Side chains at the interface of a minibinder and a prophage protein

The target is a prophage protein from Enterobacterales, and the sequence used here may be one domain of it. Its binding site is largely helical, with a patch of alanines and isoleucines bordered by acidic side chains.

Target sequence: MDKPIPLDLAAYRAGLNSSLFEVIISKAAEENVSGQLADLIAIACDLNEEIRDVLAKAVEKRGVIVHGVER

The starting design, a 93-residue minibinder: QELDPKEQRAMRVGFRHVRPVARERGDARLLRFGERVAEEAGGPISVEAVRRDAREFAELLRAAGNPSPEELRTLLAFFPEPFVEVVREELAR

Here is the predicted structure of the unmutated complex.
């Protein structure tokens, strides 16, 4: 595992993780988890959304770079 | 006056739970509300806006048939105290 994963695969995995957080948040709410645990879940969810957004923009930008370099 | 960063994160995350509930119920008014507030919470949000949003949320919950105490606790689980306080106050009236 010495090579970084491709950028678009990373973006896809962040999207899967966002779907996972949607389920985690729903179950945590239903189970009335402690305020501390809820805070930890919220921090992780928010961080993943920032990463997902950055990756989506990077994939879009790489598409432009690839077109420019291919020639 | 604006929410602090922790409270602002709580607003963003709170509506992530409300949106799936609104979709499952087919509640278009609640869904549109959740989408608007989620976008609003992407930037700085004033305490006054939070109070206004909380009053609107309480009204939408009444229109949908008033939540049970357990249902309300679940819906409010990830929201910050300034929001929760106003929702509970409005539903108690």
């Amino acid at each position: 595992m010495d090579k970084p994963i491709p950028l678009d695969l990373a973006a896809y995995r962040a999207g899967l993780n966002s779907s996972l957080f949607e389920v985690i948040i729903s179950k945590a709410a239903e189970e009335n988890v402690s305020g501390q645990l809820a805070d930890l879940i919220a921090i992780a969810c928010d961080l993943n959304e920032e990463i997902r957004d950055v990756l989506a923009k990077a994939v879009e930008k790489r598409g432009v770079i690839v077109h420019g370099v291919e020639r | 006056q604006e929410l602090d960063p922790k409270e602002q994160r709580a607003m963003r995350v709170g509506f992530r739970h409300v949106r799936p509930v609104a979709r499952e119920r087919g509640d278009a008014r609640l869904l549109r509300f959740g989408e608007r507030v989620a976008e609003e919470a992407g930037g700085p949000i004033s305490v006054e806006a939070v109070r206004r949003d909380a009053r609107e949320f309480a009204e939408l919950l009444r229109a949908a048939g008033n939540p049970s105490p357990e249902e309300l606790r679940t819906l409010l689980a990830f929201f910050p105290e300034p929001f929760v306080e106003v929702v509970r106050e409005e539903l108690a009236r």

The binder meets the site with helix 1, helix 4 and the loop after helix 4. All structures and binding effects here are computed predictions, with no experimental measurement behind them. Each mutant is made from the best design so far and compared with it.

The first mutant carries F78Y, and it is predicted to bind the target less readily. Binder F78 lies in the loop and rests against target I25, A28, A29, A38 and I41. Tyrosine adds only a hydroxyl, which may be awkward to bury among such nonpolar neighbours. The mutant has no reliably modelled position on the target, so its new contacts are unknown.

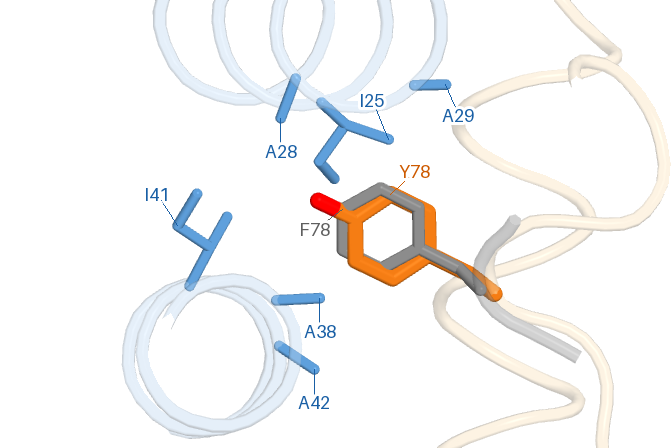
F78Y, with the old side chain in gray, the new one in orange, and target I25, A28, A29, A38, I41 and A42 in blue. The close-ups each come from a single predicted structure, whose polar contacts are dashed; a bond that most other predictions lack is treated as absent in the text.

After F78Q, the binder is expected to bind far more loosely. Glutamine offers the same nonpolar patch a flexible, polar amide in place of a ring, and no dependable bound structure emerges. The larger penalty suggests that the ring retained in tyrosine is worth something.

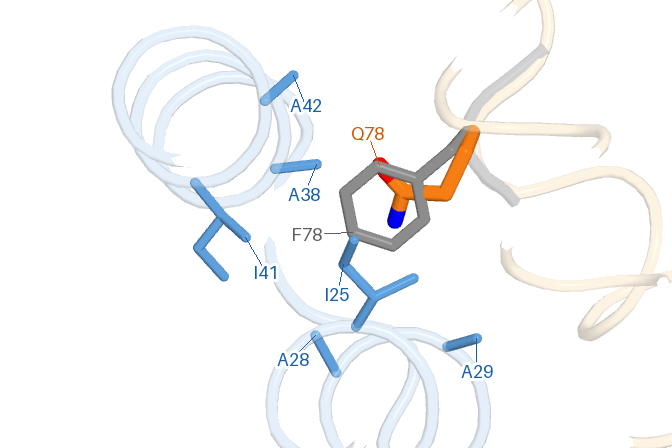
F78Q laid onto the earlier pose, near target I25, A28, A29, A38 and I41.

In helix 1, R16N sharply lowers predicted binding. Binder R16 hydrogen-bonds to the backbone of target S18, lies against C45 and E49, and forms a salt bridge with E49. Asparagine is neutral and probably too short to span these partners, although its placement is uncertain.

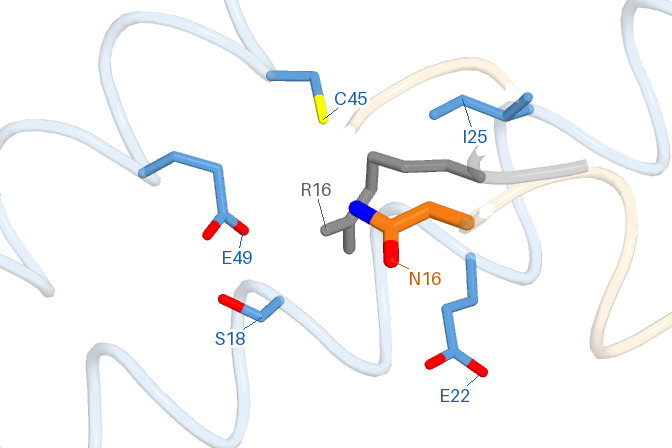
R16N with target S18, E22, I25, C45 and E49.

The prediction for R12H is greatly impaired binding. Binder R12, one turn earlier in helix 1, forms a salt bridge with target D46. Histidine is shorter and mostly uncharged at neutral pH, so it likely cannot keep that pairing. The modelled complex is too doubtful to confirm this.

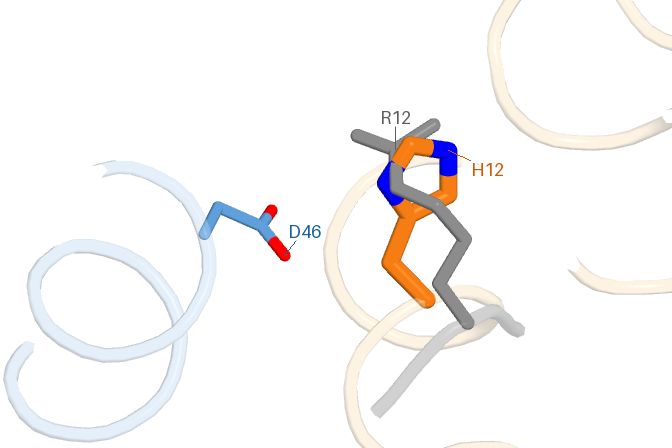
R12H with target D46.

With F78V, the binder is predicted to engage the target much less readily. Valine keeps the loop position hydrophobic, but it is small and probably cannot cover the patch from target I25 to I41 as phenylalanine does. No clear binding arrangement is found.

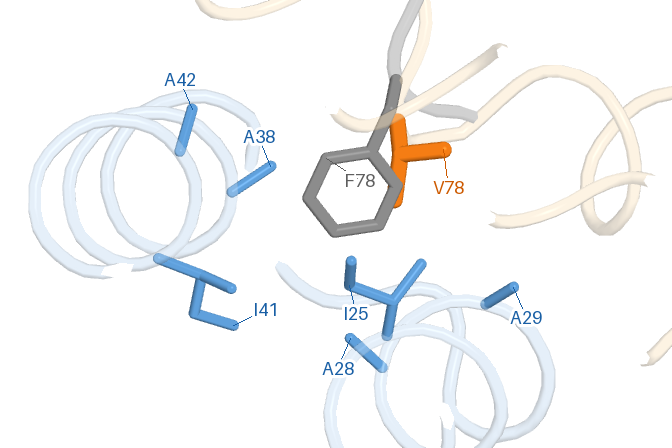
F78V among target I25, A28, A29, A38 and I41.

After F78I, modelled binding is far looser, again without a trustworthy placement. Isoleucine brings one more carbon than valine to the same patch, but it is still branched near the backbone and lacks a flat face. Hydrophobicity alone seems insufficient here.

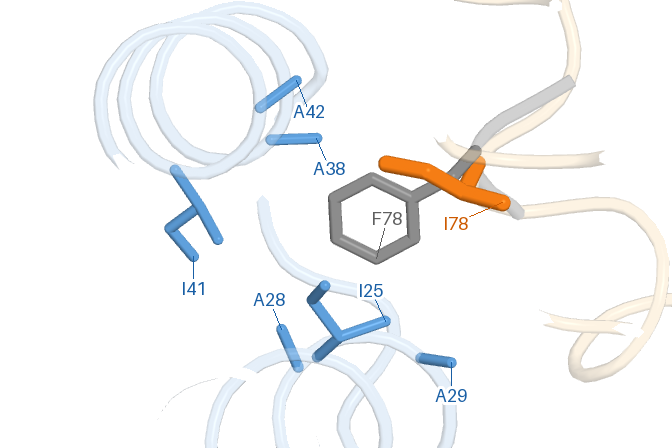
F78I laid onto the earlier pose, near target I25, A28, A29, A38 and I41.

In helix 4, E70L greatly lowers computed binding. Binder E70 has no consistent contact with the target, and the leucine mutant cannot be positioned with any certainty. The contacts do not explain this result. The starting design remains the best design so far.

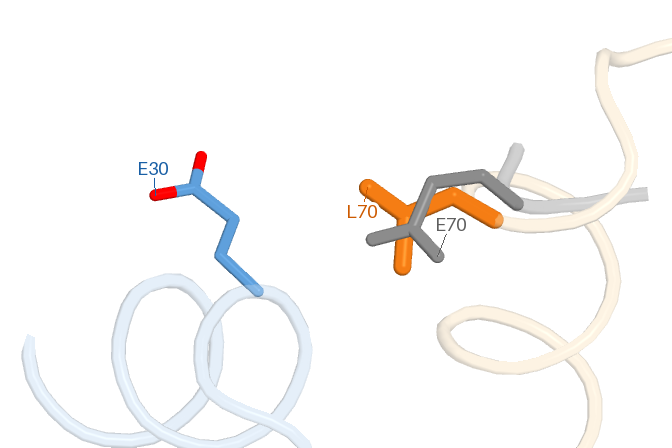
E70L laid onto the earlier pose, with target E30.

For P20I, the prediction is improved binding. In helix 1, both the old proline and the new isoleucine lie against target E22, but contacts shift elsewhere. Binder R9 gains a salt bridge to target D39 as binder K6 loses its own. Binder R16 gains a hydrogen bond to target S18 and trades packing against E49 for packing against E22, while binder H17 stops resting on target S26. Proline lacks the backbone NH used in helical hydrogen bonding, so replacing it may let the helix settle more favorably along the site. P20I is carried forward.

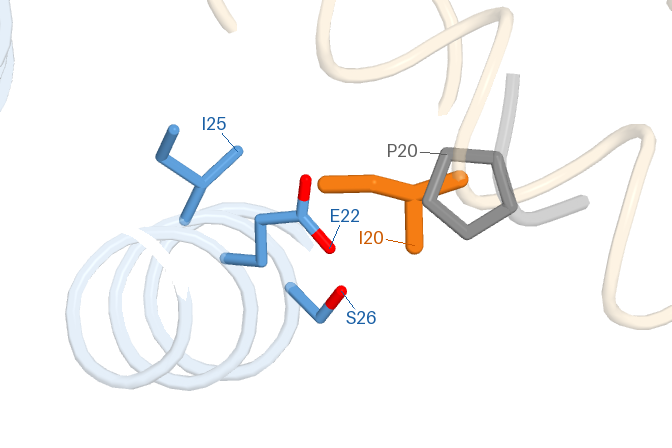
P20I with target E22, I25 and S26.

With V13L added, the binder is predicted to bind much more readily. Binder V13, in helix 1, touches target I25 and A42. Leucine keeps both and also reaches A38 and I41, so its extra length probably fills the nonpolar patch more completely. Nearby, binder R16 gains contact with target I25 and a salt bridge to D46, while losing its hydrogen bond to the S18 backbone. Binder R9 loses its packing against target A42 and D46. The design with P20I and V13L becomes the best design so far.

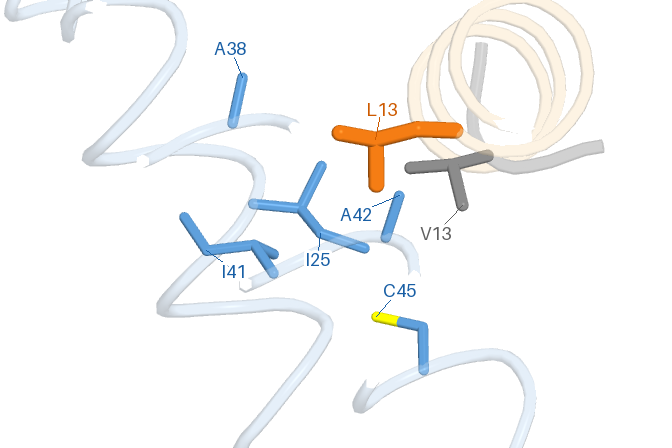
V13L with target I25, A38, I41, A42 and C45.

After R9E, the binder is expected to hold the target far more loosely. Binder R9, early in helix 1, pairs with target D39 and leans on I43. Glutamate reverses the charge beside that aspartate, making repulsion a plausible cause, though the mutant's bound geometry is unresolved.

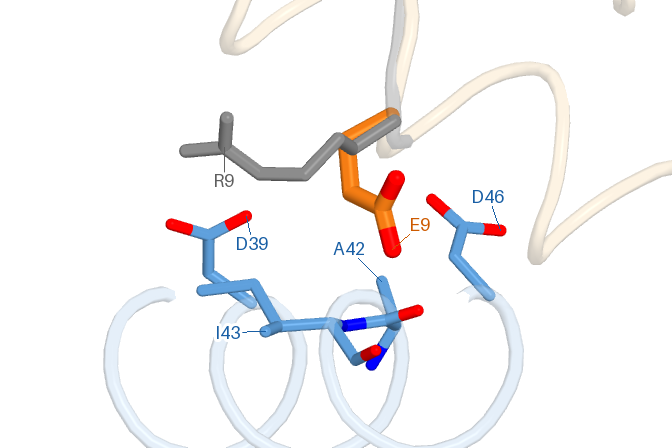
R9E laid onto the earlier pose, with target D39, A42, I43 and D46.

Next, H17L strongly lowers predicted binding. Binder H17, in helix 1, sits against target I25 and A29, neighbours that might seem to suit leucine. Yet the mutant has no well-defined placement. Histidine's flat shape or its polarity may matter, since in the starting design it also hydrogen-bonds to target S26.

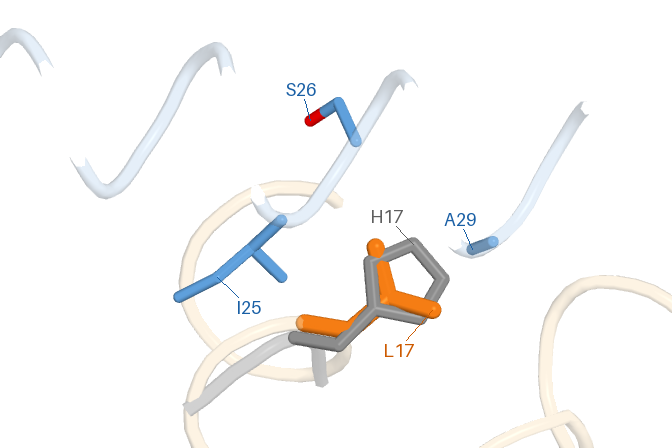
H17L laid onto the earlier pose, with target I25, S26 and A29.

The computed result for E24L is severely impaired binding. Binder E24, late in helix 1, only grazes target S26, and the leucine mutant yields no credible complex. So slight a contact does not account for so large a loss.

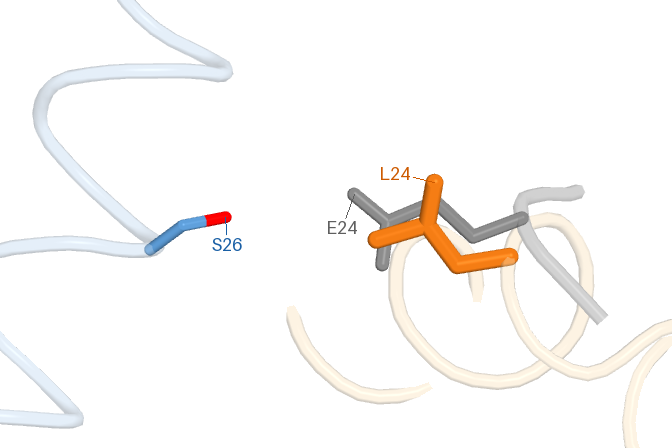
E24L with target S26.

Carrying R9V, the binder is predicted to bind far less readily. The arginine's salt bridge to target D39 and its contact with I43 give way to a valine that just brushes A42. Binder K6 also loses contact with target D39, and binder R16 loses its salt bridge to target E49. Since a neutral residue also fares badly, position 9 appears to need arginine's reach or positive charge, beyond simply avoiding repulsion.

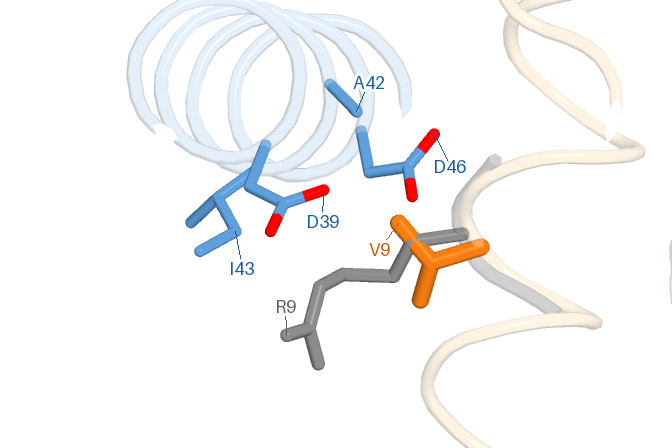
R9V with target D39, A42, I43 and D46.

After I20F, the expected binding is much looser. In the best design so far, binder I20 lies against target E22 and I25. Phenylalanine keeps E22 but exchanges I25 for the polar S26. Binder H17 likewise moves from target A29 to S26, and binder R16 gains packing against target E49 but loses its salt bridge to D46. The bulky ring may nudge helix 1 out of its better fit.

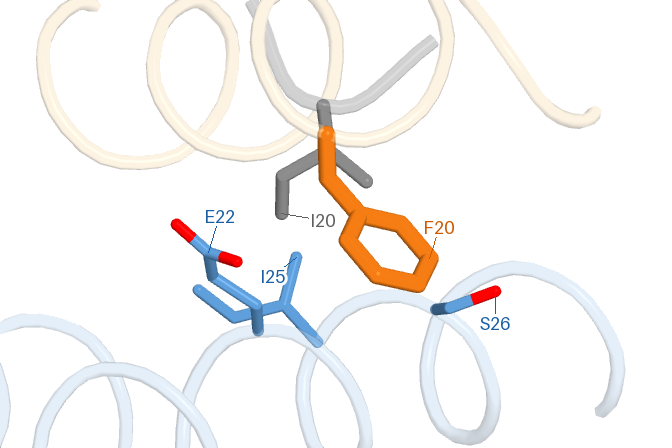
I20F with target E22, I25 and S26.

Back at position 16, R16E steeply lowers modelled binding. Binder R16 now bridges to both target D46 and E49 and rests on I25 and C45. Glutamate retains only the I25 contact and puts its negative charge close to target E22. Together with R16N, this suggests that the acidic surroundings call for a long, positive side chain.

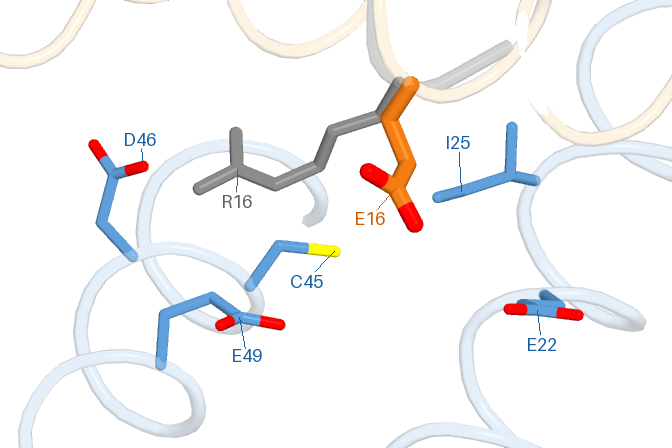
R16E with target E22, I25, C45, D46 and E49.

For I20R, the prediction is impaired binding. Arginine touches target E22 and V23 and hydrogen-bonds to S26, but it gives up isoleucine's contact with I25 and forms no salt bridge with E22. Binder R16 loses target C45 and its bridge to D46, and binder H17 again trades target A29 for S26. A flexible chain may be easier to accommodate than phenylalanine's ring, which would fit the smaller penalty, but both larger residues seem to disturb their neighbours.

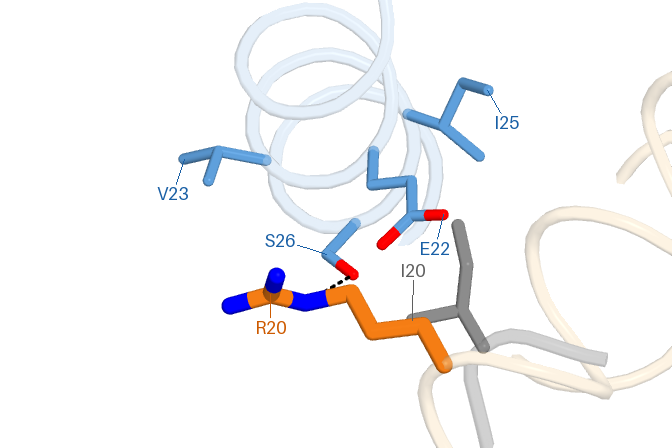
I20R with target E22, V23, I25 and S26.

The best design overall carries P20I and V13L. It is predicted to bind far better than the starting design, and its interface is modelled with confidence.

Final sequence: QELDPKEQRAMRLGFRHVRIVARERGDARLLRFGERVAEEAGGPISVEAVRRDAREFAELLRAAGNPSPEELRTLLAFFPEPFVEVVREELAR

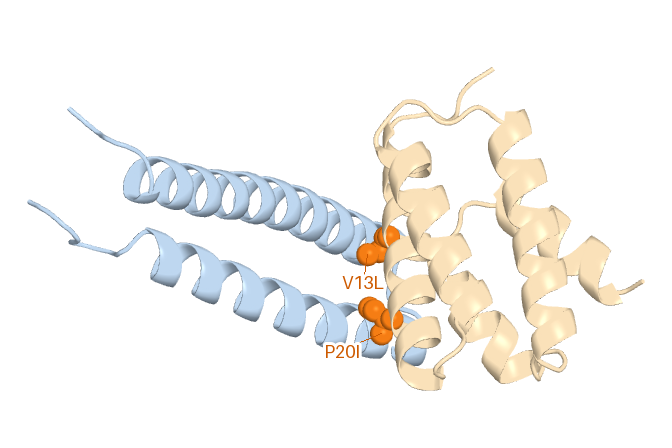
The whole final complex, with the target in pale blue, the binder in pale orange, and the changed side chains, L13 and I20, as orange spheres.

Against this target, the predictions favor closely fitted nonpolar side chains around target I25. On the binder, that means leucine at 13 to reach target A38 and I41, phenylalanine at 78 over the alanine-rich patch, and isoleucine at 20 in preference to proline or a larger residue. Histidine is favored over leucine at 17, where it joins binder T74 and A77 around target A29.

Along the acidic border, the predictions favor long, positive side chains. Binder R9 pairs with target D39, R12 with target D46, and R16 with target D46 and E49. Binder R23 also pairs with target E22, though no mutant tests it. The changes to avoid are shorter neutral or acidic residues at 9, 12 and 16, polar or smaller replacements at 78, and leucine in place of binder E24 or E70, which carries a large predicted cost even though those residues have little or no contact with the target.